# A minibinder against a Sphingomonas DUF4142 protein

The surface covered by the binder was largely helical, with nonpolar side chains and small residues set among arginines and bordered by loops. It belonged to a DUF4142 domain-containing protein from an unclassified Sphingomonas. The 67-residue minibinder lay against it mainly through its first helix.

Target sequence: MIARLALATLCLSGSALAADPPRGSWGRAGVSLDQYRTDAVECGRAGLSTDVSQMKAVKTLITASRQLDSVLTNQPSGGGAAPPPSSGGGGMLEVDPVALNTAQQVARITEGANPRARFREVRTALQTTTDQCLTGKGYVRFTLTRDQREHLEALRRGTPERHAYLHALASDPDVLARQRASVEVLPAQ

Starting binder: MEKNLIEELVKLIIAANKRIFFLEIVIEYGEDEEVEEQLKELKKEVGKIYNVRMAIVYGEDYEYYED

All structures and binding effects were computed, not measured. Each step applied replacements to the incumbent, the best design so far, and was judged against it.

## The end of the first helix

For the binder in complex with the target, I25E+I27N was predicted to reduce affinity sharply. Binder Ile25 had rested on target Ala40 and Gly44, and binder Ile27 on target Arg157 and Gly158. The variant could not be placed with confidence. Polar groups may have suited these packing sites poorly, but neither replacement was tested alone.

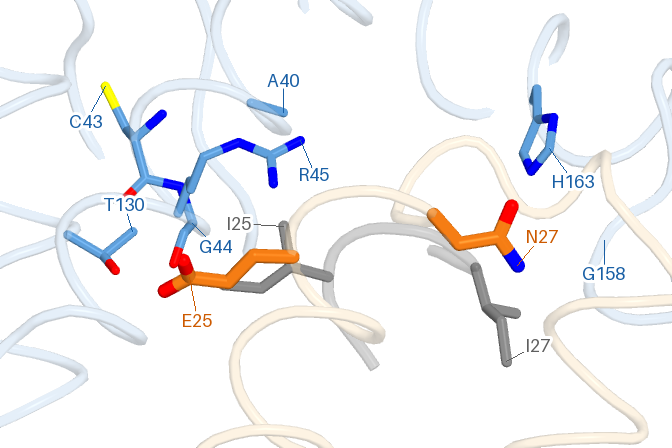
I25E+I27N laid onto the earlier pose near target Ala40, Gly44 and Gly158, with old side chains gray, new ones orange and target residues blue. Dashes in these pictures mark polar contacts in a single prediction; the text follows the consensus of the predictions, so the two can differ.

## The second helix

With Y50W, the binder's modelled engagement with the target was greatly enhanced. Binder Tyr50 had made no lasting contact, whereas tryptophan packed against target Pro115, plausibly because its larger ring reached farther. The pose shifted, bringing binder Val57 onto target Val106 and giving binder Asn4 a hydrogen bond to the backbone of target Ser65. This variant became the incumbent.

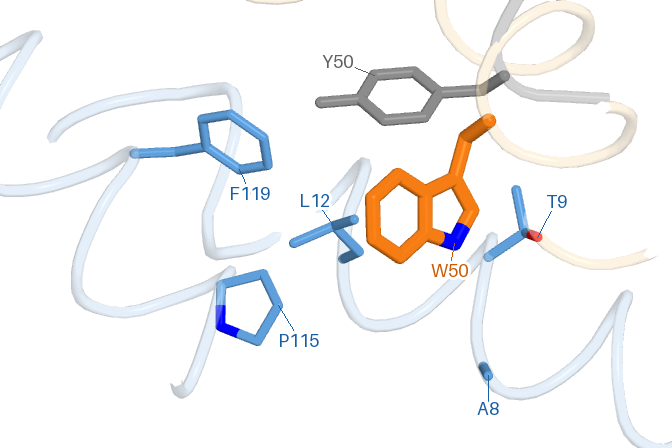
Y50W near target Leu12, Pro115 and Phe119.

Given Y58K, the binder was expected to bind worse. Binder Tyr58 had lain against target Leu5 and Val106, a nonpolar patch probably better served by a ring than by a flexible, charged chain. Lysine found no stable partner, and the incumbent stayed.

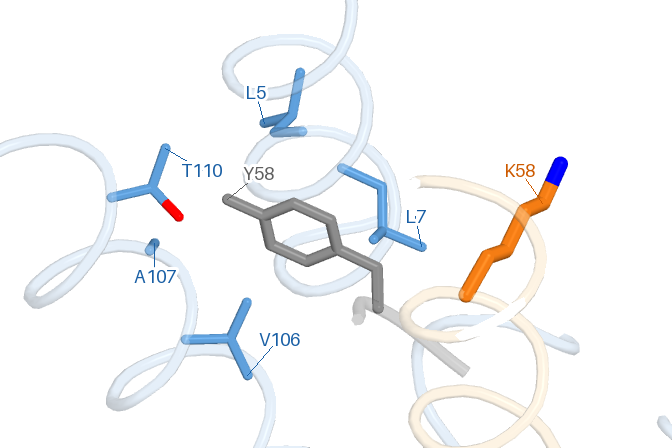
Y58K near target Leu5 and Val106.

## Along both helices

The binder with F21E was predicted to underperform the incumbent by a wide margin. Binder Phe21 had packed against target Gly47, Arg123, Leu126 and Gln127; with glutamate, no reliable pose emerged. The nearby arginine apparently could not compensate for exchanging a broad ring for a carboxylate.

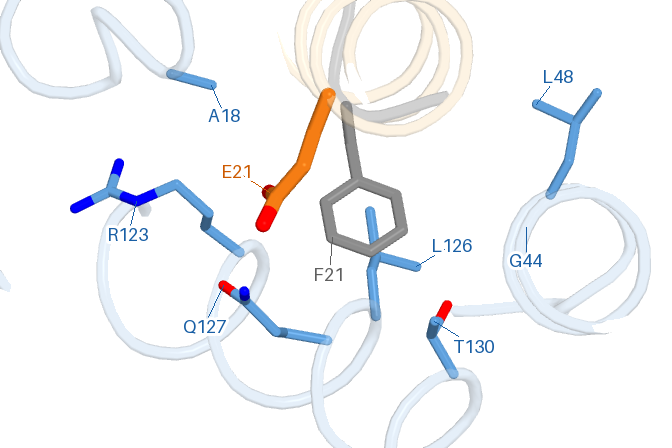
F21E near target Arg123, Leu126 and Gln127.

K11R+Y58F was a strongly affinity-reducing change in the model. Arginine at binder position 11 kept lysine's contact with target Ile62 but brought its positive charge close to target Arg66. Binder Phe58, though aromatic, lost tyrosine's packing on target Leu5 and Val106, and binder Trp50 left target Pro115 as the pose moved. Either replacement could have been responsible.

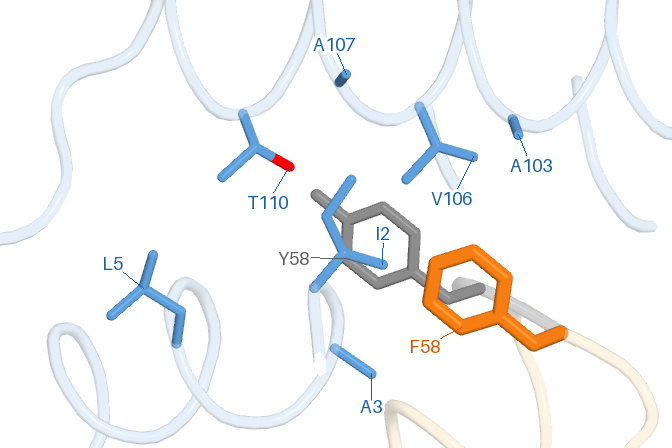
Y58F near target Leu5 and Val106.

With K18W+V57F, predicted engagement was severely impaired. Binder Lys18 had hydrogen-bonded to the backbone of target Leu48 and Thr50 while packing on Leu48 and Leu126; binder Val57 had touched target Val106. The variant had no dependable pose. Tryptophan could hardly reproduce lysine's bonding, and either ring may have crowded its site.

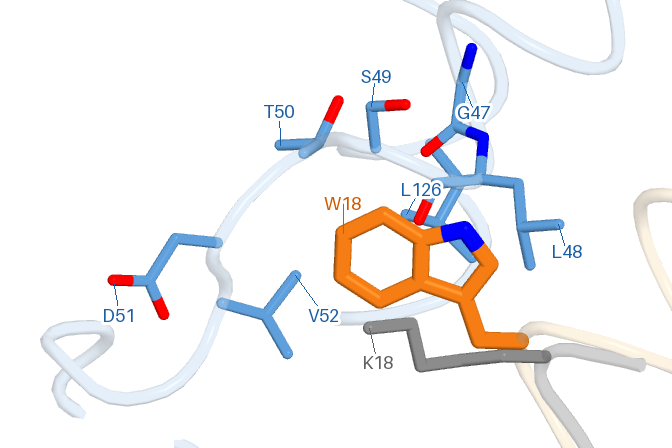
K18W near target Leu48, Thr50 and Leu126.

## The connecting loop and second helix

Given E31K+G47K, the binder was expected to bind better, and this variant became the incumbent. Binder Glu31 had packed on target Pro160, whereas lysine only grazed target Arg37. Binder position 47 made no lasting contact before or after, so direct contacts did not explain the gain. In the shifted pose, binder Ile13 reached target Cys11, binder Asn17 reached target Phe119, and binder Glu24 exchanged its salt bridge with target Arg157 for one with Arg123.

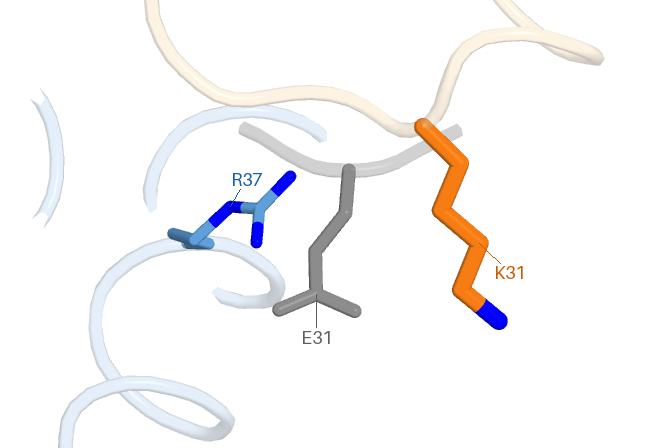
E31K near target Arg37, with the old binder laid onto the new pose.

## The face of the first helix

The binder with F22L+Y29F was predicted to fall far short of the incumbent. Binder Phe22 had spanned target Val41, Gly44, Arg45 and Leu48; the smaller leucine missed Val41. At binder position 29, phenylalanine kept tyrosine's packing on target Tyr36 and Ala40, but lost target Leu166 and a backbone hydrogen bond to target Arg37. Both sites thus had thinner packing, though their shares in the loss were unresolved.

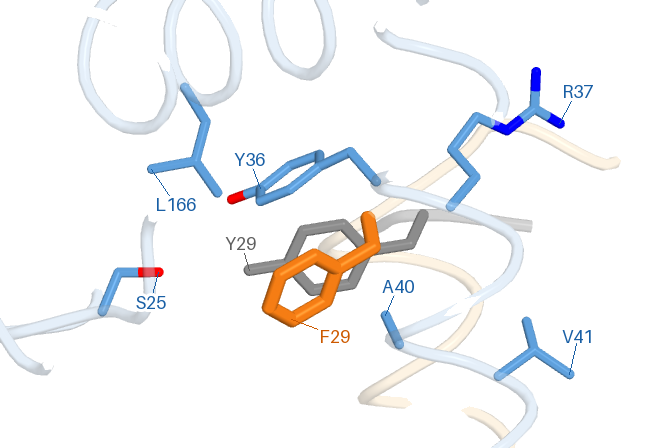
Y29F near target Tyr36, Ala40 and Leu166.

V10M was computed to be an affinity-reducing change. Methionine at binder position 10 touched target Leu61 and Ile62, as valine had, but the pose moved. Despite new backbone hydrogen bonds to target Asp69, binder Ile13 lost target Cys11 and binder Ile14 lost target Val58. The longer side chain may have disturbed the seating of the helix.

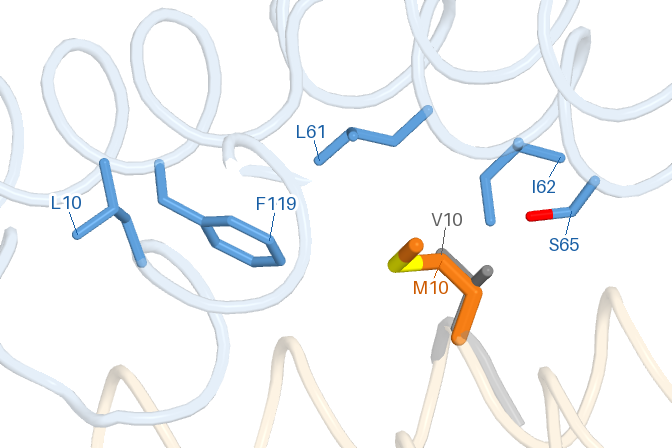
V10M near target Leu61 and Ile62.

With E7D+E28D, modelled engagement was essentially preserved, and the incumbent stayed. Binder Asp7 retained glutamate's salt bridge to target Arg66 but lost its packing on target Ile62. Binder Asp28 paired with target Arg157 instead of Arg162, keeping the backbone hydrogen bond to target His163. Charge seemed to matter more here than reach.

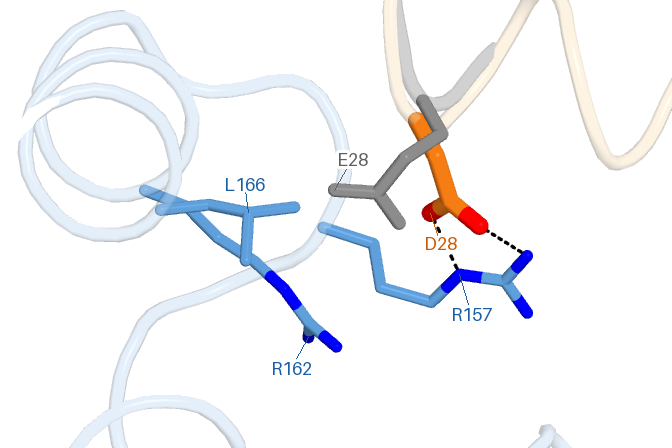
E28D near target Arg157 and Arg162.

Given I13V+N17I, the binder was expected to bind much as before, so neither replacement was kept. Binder Val13 retained isoleucine's contacts with target Cys11 and Phe119. Binder Ile17 added target Leu17 to asparagine's contact with Phe119. That extra nonpolar packing may have been offset by losses elsewhere, including the salt bridge from binder Glu24 to target Arg123.

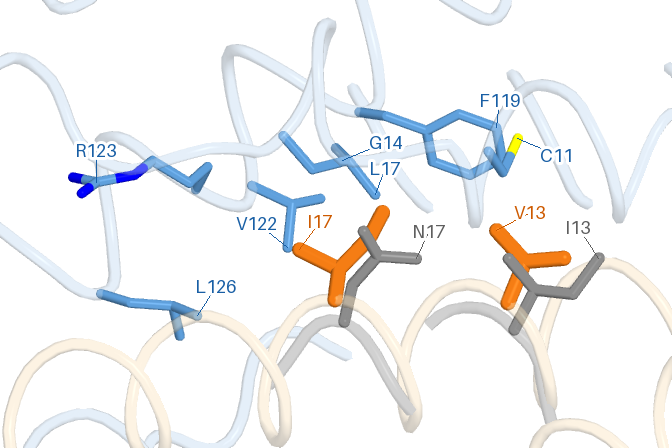
I13V+N17I near target Cys11, Leu17 and Phe119.

The binder with F22Y was predicted to underperform the incumbent badly. Tyrosine kept the packing partners of binder Phe22 and added a hydrogen bond to target Arg45. Yet the pose shifted, separating binder Ile13 from target Cys11 and binder Asn17 from target Phe119. Accommodating the hydroxyl probably cost more than its bond returned.

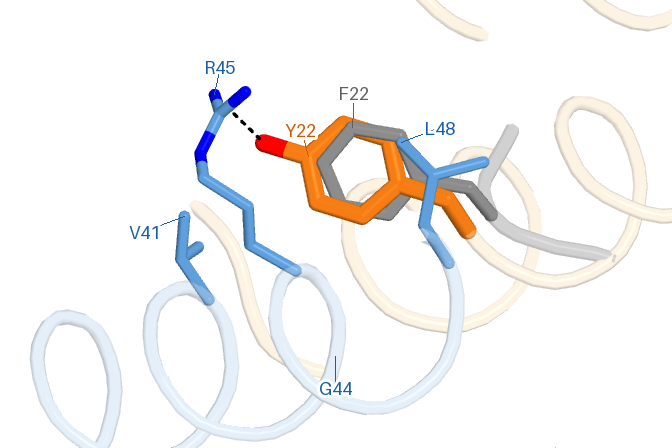
F22Y near target Val41, Gly44, Arg45 and Leu48.

## The amino terminus and first helix

N4G was an affinity-neutral change in the model and was not carried forward. Binder Asn4 had packed on target Asp69, which glycine scarcely reached. Binder Leu5 and Ile6 gained backbone hydrogen bonds to that aspartate, perhaps making up the difference.

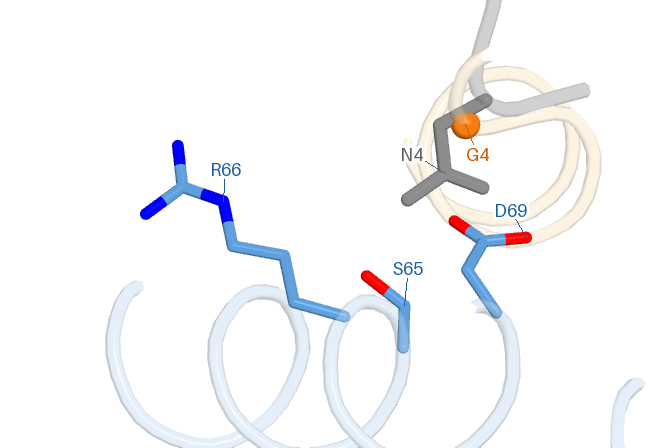
N4G near target Asp69.

With F21Y, predicted engagement was greatly impaired. Tyrosine retained the contacts of binder Phe21 and added hydrogen bonds to target Thr130 and the backbone of target Leu126. As with F22Y, the binder shifted, and its Ile13 and Asn17 lost their hold on target Cys11 and Phe119, respectively. Together with F21E, this suggested a site that preferred a wholly nonpolar ring.

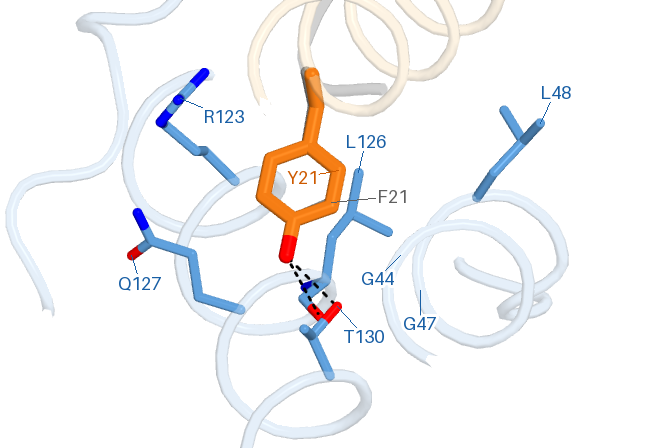
F21Y near target Leu126, Gln127 and Thr130.

Given I6L+I13W, the binder was expected to bind worse. Binder Leu6 kept isoleucine's contacts with target Leu68 and Asp69 but lost Ser65. Binder Trp13 stayed on target Phe119 and traded Cys11 for Pro115, while binder Ile14 lost Phe119. The large ring may have displaced its neighbor, although the leucine could also have contributed.

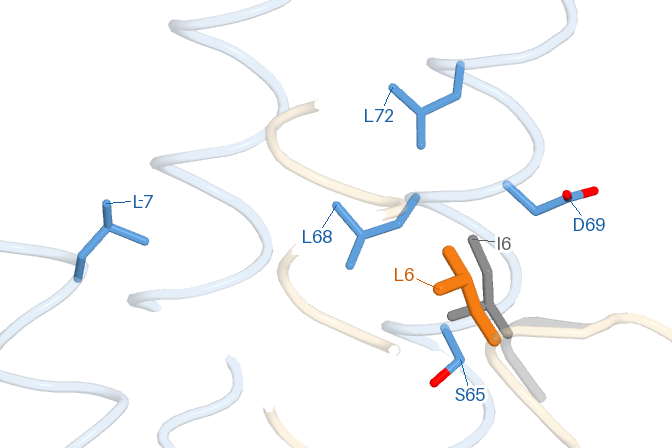
I6L near target Ser65, Leu68 and Asp69.

## The interface as a whole

The best design carried E31K+G47K+Y50W and was predicted to bind far better than the starting binder, with a confidently modelled interface.

Final binder: MEKNLIEELVKLIIAANKRIFFLEIVIEYGKDEEVEEQLKELKKEVKKIWNVRMAIVYGEDYEYYED

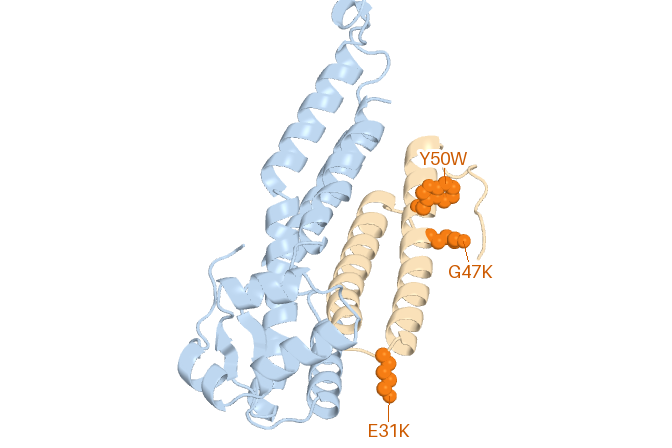
The final complex, with the target pale blue, the binder pale orange and side chains that differ from the start shown as orange spheres.

The predictions favored a largely nonpolar face on the binder's first helix: phenylalanine at 21 against target Gly47 and Leu126, phenylalanine at 22 over target Gly44 and Leu48, and compact valine at 10. Paired replacements gave less direct support for binder Ile25, Ile27, Tyr29 and the backbone-binding Lys18. Acids at binder positions 7 and 28 suited the target's arginines, with either length tolerated.

Elsewhere on the binder, the predictions favored tryptophan at 50, although its contact with target Pro115 was no longer evident in the final pose, along with tyrosine at 58 and the lysines at 31 and 47 as a pair. They argued against charge at packing positions 21 and 58, extra length at 10, and hydroxyls on the rings at 21 and 22, even where these made new hydrogen bonds.